Researcher: A phenylalanine on one of the target's helices, ringed by binder side chains, marks this site. The target is a flavodoxin from Methanobrevibacter, and the design is a 65-residue minibinder.

Target: MKTLIVYYSRTGNTDKIAKIIQEKLNCDIERITDNDKYKGILGFIKGGFNAVSGRGTTINQCSKNPEEYDLIIIGTPVWAGTLAVPVNTYIIQNREKFKRKIACFTTCGSSGYEETVKEISKRCEKSLSATLSITEADLNNPSEKINTFINKIKN

Starting binder: MKKKLTKAQMLAILENLREYFVPKIKESGGLTEEIEKEAKKAYKKAMKFAKKNGFKEKISFDDLL

A model of the two together, with the target as the first chain:
């Protein structure tokens, strides 16, 4: 199963989880970048408002073509109970190329991941084959949750 | 912003802003008076923007940190 992980990370938590999943699956990986548009205190304010509004943003051009993959794994932090704005933009720009299976993982402080997963499925216009939610409490020992997610992907 | 923000959405926006301060709280070994003042200023700025876009409800900041 040819797999691509596509993710955005503002503070590094999503990046950490994406890299662990990539090592275990030995798959392709791509980080969505936006020139740090949502960093800093004003970026956190703007990011929260834009996320709940469902707004898009400008992201840098991605190098991987999602049409070439059997599984797309979408990784996002939770912003204000929903997916990060750059991830929403990626999905809207590329969802017609999602030909097969989609899975996702989220990172958050403690909550908002159920709503975020529902929004990802809605924006992709597809059901999700597997979901993983990593909270702040999980970050010191995420392996069991990640292994469960990987086993669900592999069937 | 044409759609009206709910109170729940505004609380989620403030919780998202709180996460900016989490690493500062950890680095300081706890919530300091300086971090609390900075956070309250940031919450007021976010509320000012929400009010400019039609949000009229009041939210207490005292328990958000």
């Amino acid at each position: 199963m040819k797999t691509l992980i596509v993710y955005y990370s503002r503070t590094g938590n999503t990046d950490k989880i994406a890299k662990i999943i990539q090592e275990k699956l030995n798959c392709d990986i791509e980080r969505i970048t936006d020139n740090d548009k949502y960093k800093g205190i004003l970026g956190f304010i703007k990011g929260g408002f834009n996320a709940v509004s469902g707004r898009g943003t400008t992201i840098n051009q991605c190098s991987k073509n999602p049409e070439e993959y059997d599984l797309i794994i979408i990784g996002t932090p939770v912003w204000a109970g929903t997916l990060a704005v750059p991830v929403n933009t990626y999905i809207i720009q590329n969802r017609e190329k999602f030909k097969r299976k989609i899975a996702c993982f989220t990172t958050c402080g403690s909550s908002g991941y159920e709503e975020t997963v529902k929004e990802i499925s809605k924006r992709c216009e597809k059901s999700l084959s597997a979901t993983l939610s990593i909270t702040e409490a999980d970050l010191n020992n995420p392996s069991e949750k990640i292994n469960t997610f990987i086993n669900k992907i592999k069937n | 912003m044409k759609k009206k923000l709910t109170k729940a959405q505004m609380l989620a926006i403030l919780e998202n802003l709180r996460e900016y301060f989490v690493p500062k709280i950890k680095e300081s070994g706890g919530l300091t008076e300086e971090i609390e003042k900075e956070a309250k200023k940031a919450y007021k700025k976010a509320m000012k923007f929400a009010k400019k876009n039609g949000f009229k409800e009041k939210i207490s900041f005292d328990d958000l940190l």

How do they fit together?

Modeller: The structures and binding changes here all come from computation, not measurement. The binder's Leu5, Met10, Ile13, Phe49 and Ala50 surround that ring, the target's own Phe49. The binder's first helix also reaches the target's Arg10, Phe44 and Ala80, while its second lies against the target's Ile41, Leu42 and Ile45. Each design is compared with the reference, the best so far.

Researcher: What happens to the binder with proline in place of Ile13, aspartate in place of Asn16 and glutamine in place of Glu38?

Modeller: The modelled interface deteriorates sharply, leaving no reliable pose. Ile13 had covered the target's Gly48, Phe49 and Val52, Asn16 had hydrogen-bonded to its Arg10 and Phe44 backbone, and Glu38 had only grazed its Ile41. Proline may disrupt the first helix, though its effect isn't isolated.

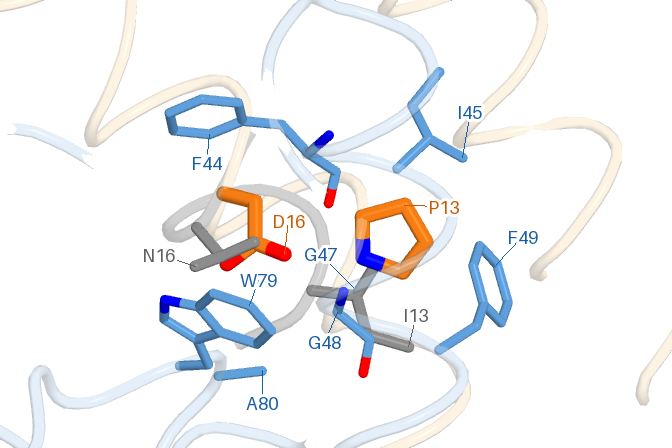
Proline in place of Ile13 and aspartate in place of Asn16, overlaid on the earlier pose near the target's Phe44 and Phe49, with old side chains gray, new ones orange and target residues blue. Each close-up shows one of several predicted models, with close polar atoms joined by dashes; the text follows the consensus of the predictions, so the two can differ.

Researcher: And histidine in place of Asn16, with lysine in place of Asp62?

Modeller: This design is predicted to bind more tightly and becomes the reference. His16 gives up the backbone bond but keeps the one to the target's Arg10, and lies against its Phe44, Trp79 and Ala80. A polar ring plausibly suits those aromatic neighbours. Position 62, in a loop, makes no lasting contact either way, but could still contribute.

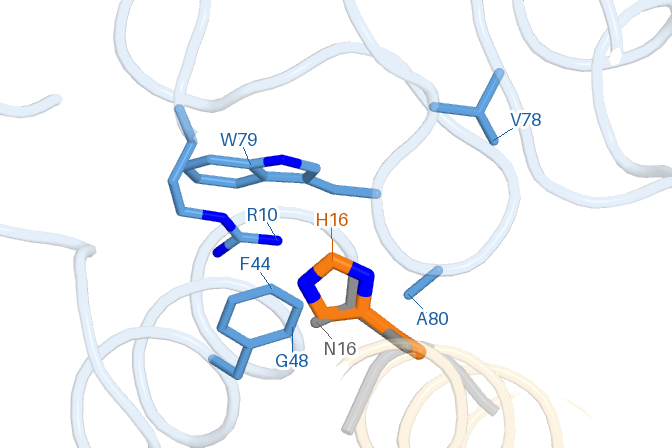
Histidine in place of Asn16, with the target's Arg10, Phe44, Trp79 and Ala80.

Researcher: What about tryptophan in place of Tyr20?

Modeller: It is expected to be a weaker binder. Tryptophan retains tyrosine's contacts with the target's Gly40, Ile41 and Phe44 and reaches Arg10 too. However, His16 loses its hydrogen bond to that arginine, despite gains elsewhere. The larger ring may disturb this corner.

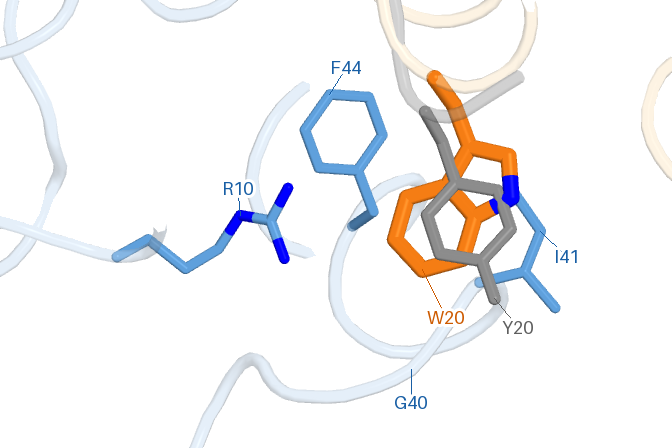
Tryptophan in place of Tyr20, with the target's Arg10, Gly40, Ile41 and Phe44.

Researcher: How about isoleucine in place of Leu5, alanine in place of Glu19 and aspartate in place of Lys45?

Modeller: The combination is predicted to be very harmful. Ile5, in a loop, still meets the target's Phe49, and Glu19 had only faint contacts to lose. Lys45, on the second helix, had rested on the target's Leu42, whereas short, charged aspartate merely brushes Ile45. That may matter, as may the loss of His16's bond to Arg10.

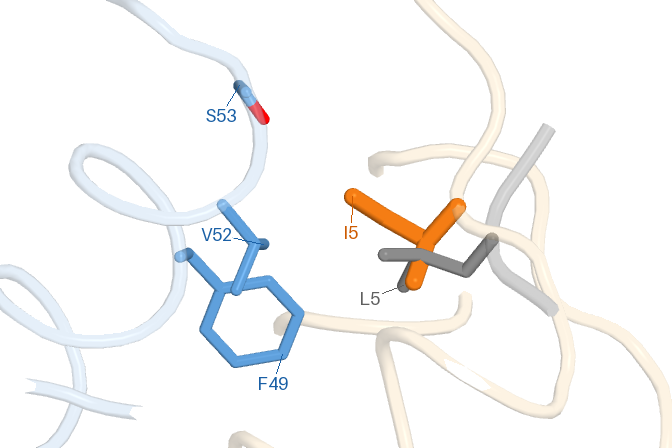
Isoleucine in place of Leu5, with the target's Phe49, Val52 and Ser53.

Researcher: Take arginine in place of both Lys2 and Leu5, plus tryptophan in place of Phe21.

Modeller: Binding is predicted to be much weaker. Arg5 trades packing on the target's Phe49 for a hydrogen bond to its Ser53. Position 2, previously free, now puts positive charge near the target's Arg55, and His16 lets go of Arg10. Trp21 keeps phenylalanine's contact with the target's Ile41. Lost packing and repulsion are both plausible costs.

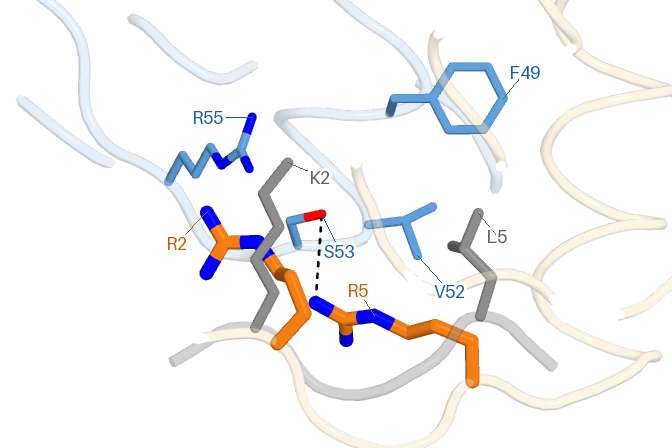
Arginine in place of Leu5 and Lys2, with the target's Phe49, Ser53 and Arg55.

Researcher: And glutamate in place of Ala12, with alanine in place of His16?

Modeller: The modelled interface deteriorates severely, and the binder's placement becomes uncertain. Alanine cannot supply histidine's ring or its bond to the target's Arg10, while glutamate brings bulk and charge where Ala12 met the target's Ala80. Either could be responsible.

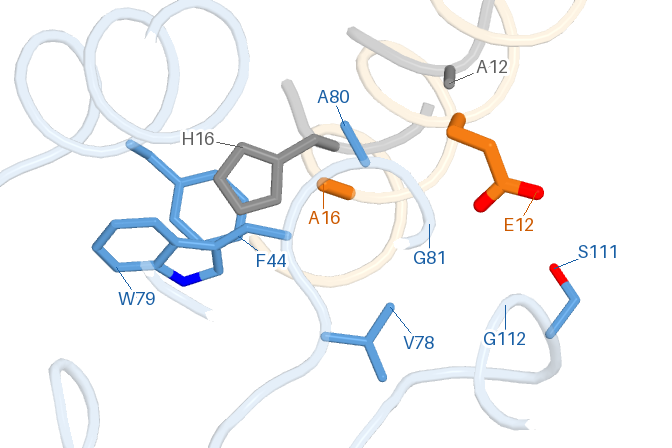
Alanine in place of His16 and glutamate in place of Ala12, with the target's Phe44, Trp79 and Ala80.

Researcher: What does isoleucine in place of Ala50 do?

Modeller: That mutation is predicted to be very harmful. Ala50, on the second helix, had touched the target's Phe49. Isoleucine loses this contact, and the binder's Leu5 and Met10 come off the ring too. The branched side chain probably doesn't fit the cluster.

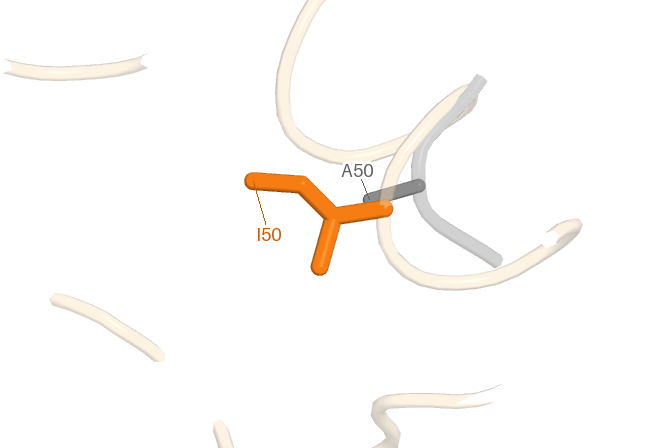
Isoleucine in place of Ala50, with the old binder overlaid on the new pose and no target residue near enough to draw.

Researcher: Consider alanine in place of Lys2, glycine in place of Ala46 and methionine in place of the binder's Phe49.

Modeller: This design is expected to bind more weakly. Methionine still meets the target's Phe49, position 46 still skims its Ile45 and Phe49, and position 2 stays free. The contacts don't explain the decline, though glycine may loosen the second helix.

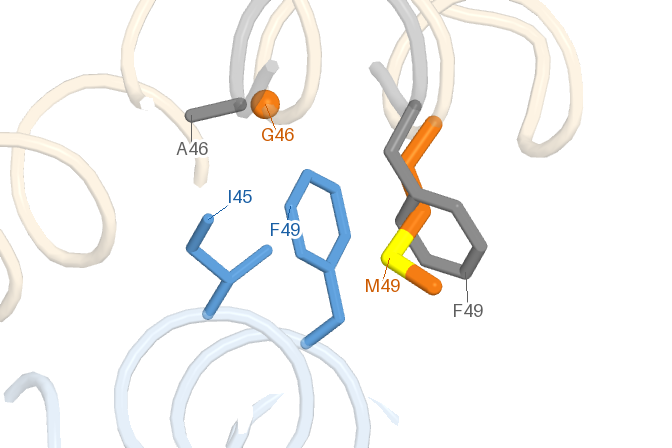
Methionine in place of the binder's Phe49 and glycine in place of Ala46, with the target's Ile45 and Phe49.

Researcher: What about glutamate in place of Leu5, valine in place of Ala12 and isoleucine in place of His16?

Modeller: A much weaker binder is expected, with no dependable pose. A charge replaces the leucine on the target's Phe49, a bulkier residue replaces the alanine on its Ala80, and isoleucine cannot hydrogen-bond to its Arg10. Their effects can't be separated.

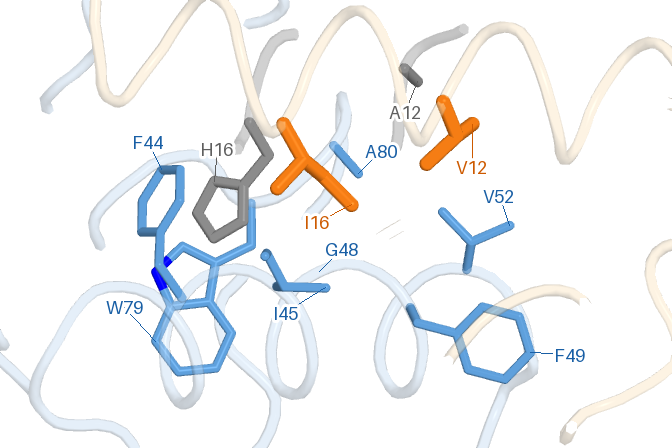
Isoleucine in place of His16 and valine in place of Ala12, with the target's Phe44, Trp79 and Ala80.

Researcher: And threonine in place of Leu5, with arginine in place of Lys26?

Modeller: The modelled interface deteriorates greatly. Arginine preserves lysine's salt bridge to the target's Glu136, but threonine loses leucine's contact with its Phe49. I suspect the shorter, more polar residue leaves that ring poorly covered.

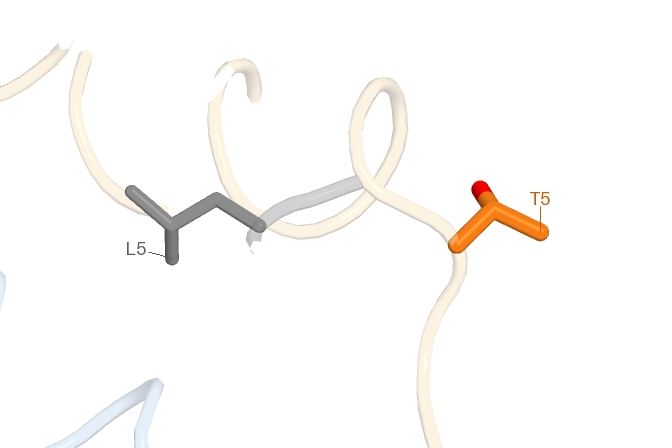
Threonine in place of Leu5, with the old binder overlaid on the new pose and no target residue within drawing range.

Researcher: How does glutamine in place of Met10 fare with glutamate in place of Ala50?

Modeller: The pair is predicted to be very harmful, and no trustworthy pose emerges. Both original residues lay against the target's Phe49, where polar or charged groups would probably shed water for little return.

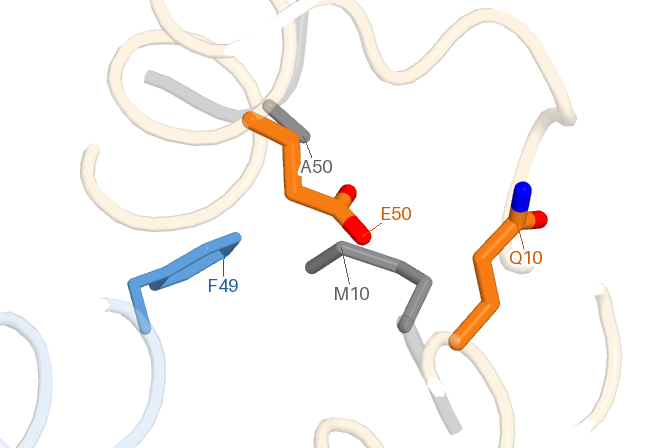
Glutamate in place of Ala50 and glutamine in place of Met10, with the target's Phe49.

Researcher: Now phenylalanine in place of Ile13?

Modeller: It is predicted to bind far more weakly, with no settled placement. Isoleucine had fitted against the target's Gly48, Phe49 and Val52. Both side chains are hydrophobic, so the likely difficulty is the ring's size and shape.

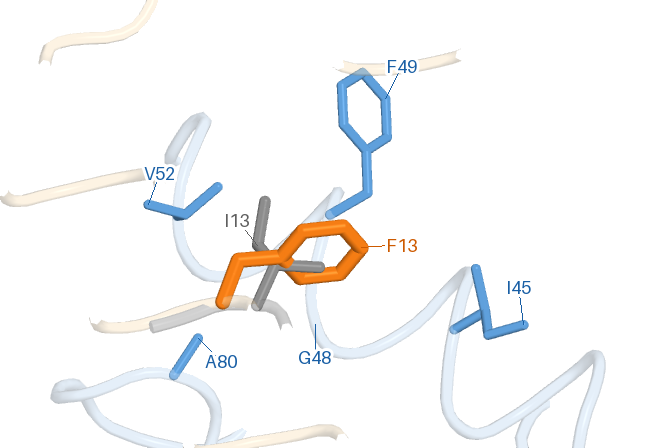
Phenylalanine in place of Ile13, with the target's Gly48, Phe49 and Val52.

Researcher: What of methionine in place of Ala12, leucine in place of Tyr20 and arginine in place of Lys26?

Modeller: The modelled interface deteriorates badly, and the pose is unreliable. Methionine might crowd the target's Ala80, and leucine lacks the ring that spanned its Gly40, Ile41 and Phe44. Arginine at least keeps the charge that paired with its Glu136.

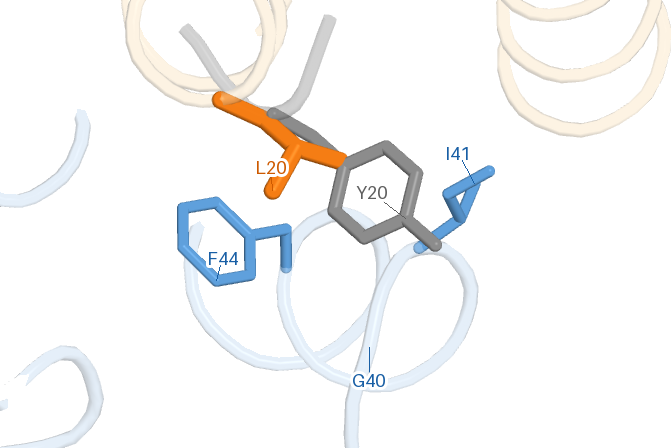
Leucine in place of Tyr20, with the target's Gly40, Ile41 and Phe44.

Researcher: And arginine in place of Lys45, with glutamate in place of Ala50?

Modeller: This is expected to be a far weaker binder, with no convincing pose. Lys45 had lain on the target's Leu42, and arginine is chemically similar. Suspicion falls more on the glutamate, which again puts charge where alanine met the target's Phe49.

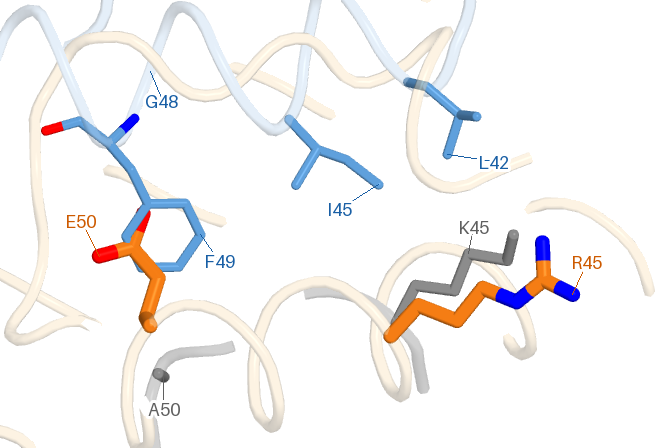
Arginine in place of Lys45 and glutamate in place of Ala50, overlaid on the earlier pose near the target's Leu42, Ile45 and Phe49.

Researcher: Take isoleucine in place of His16, threonine in place of Glu19 and methionine in place of Tyr20.

Modeller: Together they are predicted to be very harmful, leaving the pose in doubt. Glu19 had scarcely reached the target, so losing the rings that flanked its Phe44, and the bond to its Arg10, seems the likelier cause.

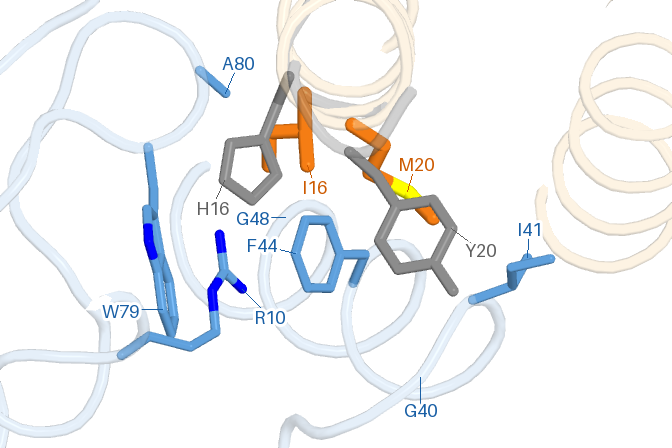
Isoleucine in place of His16 and methionine in place of Tyr20, with the target's Arg10, Ile41, Phe44 and Trp79.

Researcher: What about valine in place of Leu17?

Modeller: The modelled interface improves, making this the reference. Leucine, on the first helix, had touched the target's Ile41 and Ile45. Valine keeps only Ile45, while His16 gains contact with the target's Gly48. The smaller side chain may let the helix sit closer.

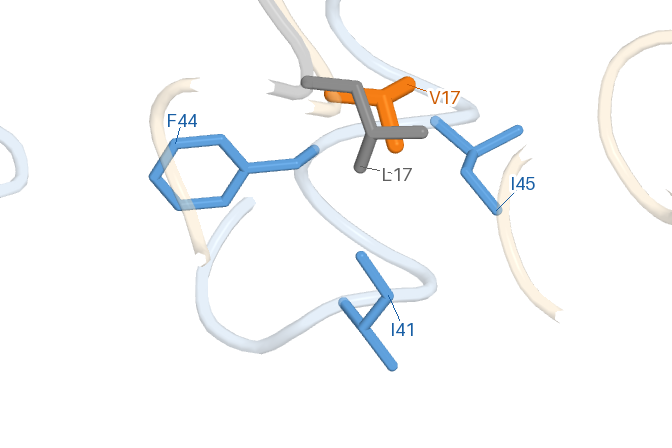
Valine in place of Leu17, with the target's Ile41, Phe44 and Ile45.

Researcher: And leucine in place of Tyr20, with phenylalanine in place of Ala46?

Modeller: This design is predicted to bind more weakly. Phe46 adds the target's Ile45 to alanine's contact with its Phe49, but Leu20 keeps only Ile41 and Phe44, losing Gly40. The binder's Ala50 and Lys26 also part from the target's Phe49 and Glu136, respectively. The added bulk may shift the fit.

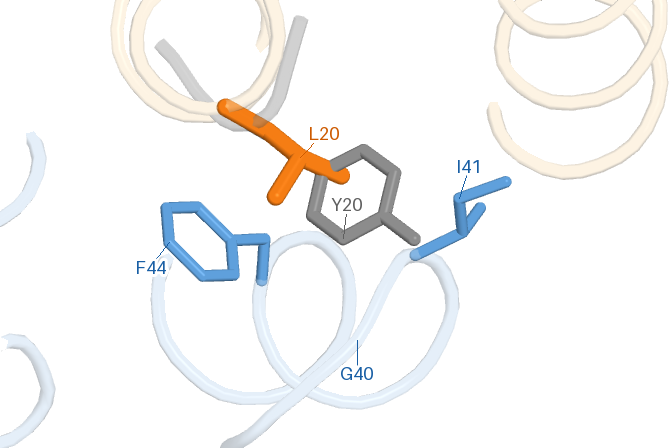
Leucine in place of Tyr20, with the target's Gly40, Ile41 and Phe44.

Researcher: How about valine in place of Lys2, isoleucine in place of the binder's Phe49 and histidine in place of Asp63?

Modeller: The combination is predicted to be helpful and becomes the reference. Isoleucine meets the target's Phe49 as phenylalanine did, and loop positions 2 and 63 have no persistent contact before or after. The contacts leave the gain unexplained.

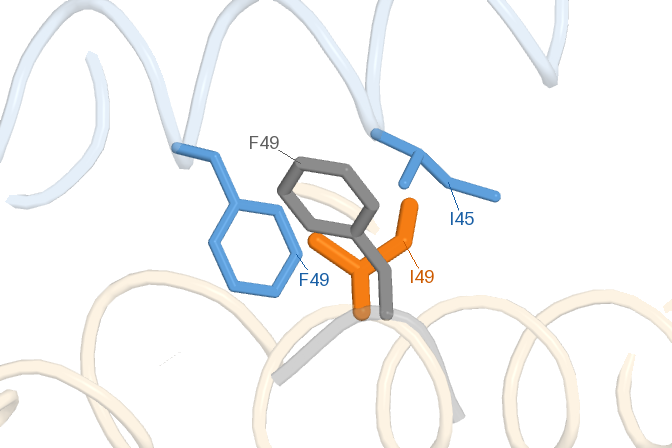
Isoleucine in place of the binder's Phe49, with the target's Ile45 and Phe49.

Researcher: Where does that leave the binder?

Modeller: That design is the best overall, carrying Val2, His16, Val17, Ile49, Lys62 and His63. It is predicted to bind far more tightly than the start, with a confidently modelled interface.

Final binder: MVKKLTKAQMLAILEHVREYFVPKIKESGGLTEEIEKEAKKAYKKAMKIAKKNGFKEKISFKHLL

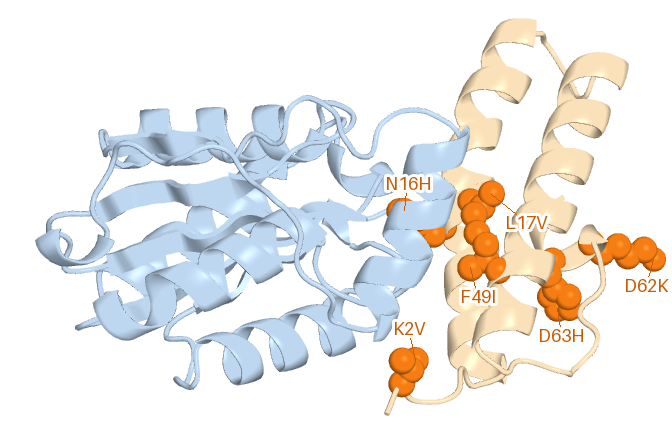
The final complex, with the target pale blue, the binder pale orange and side chains that differ from the start as orange spheres.

Researcher: What does this target want from a binder?

Modeller: The predictions favor a snug hydrophobic collar around the target's Phe49, made of the binder's Leu5, Met10, Ile13, Ala46, Ile49 and Ala50. Position 49 need not be aromatic. They favor histidine at 16, bonding to the target's Arg10 and packing on its Phe44 and Trp79, with small Ala12 against its Ala80. Tyrosine at 20 suits the target's Gly40, Ile41 and Phe44, while Val17 and the long chain of Lys45 cover its Ile45.

The clearest things to avoid, each seen alone, are phenylalanine at 13, isoleucine at 50 and, less severely, tryptophan at 20. Combined mutations also argue against polar or charged groups in the collar and against losing the ring at 16 or 20.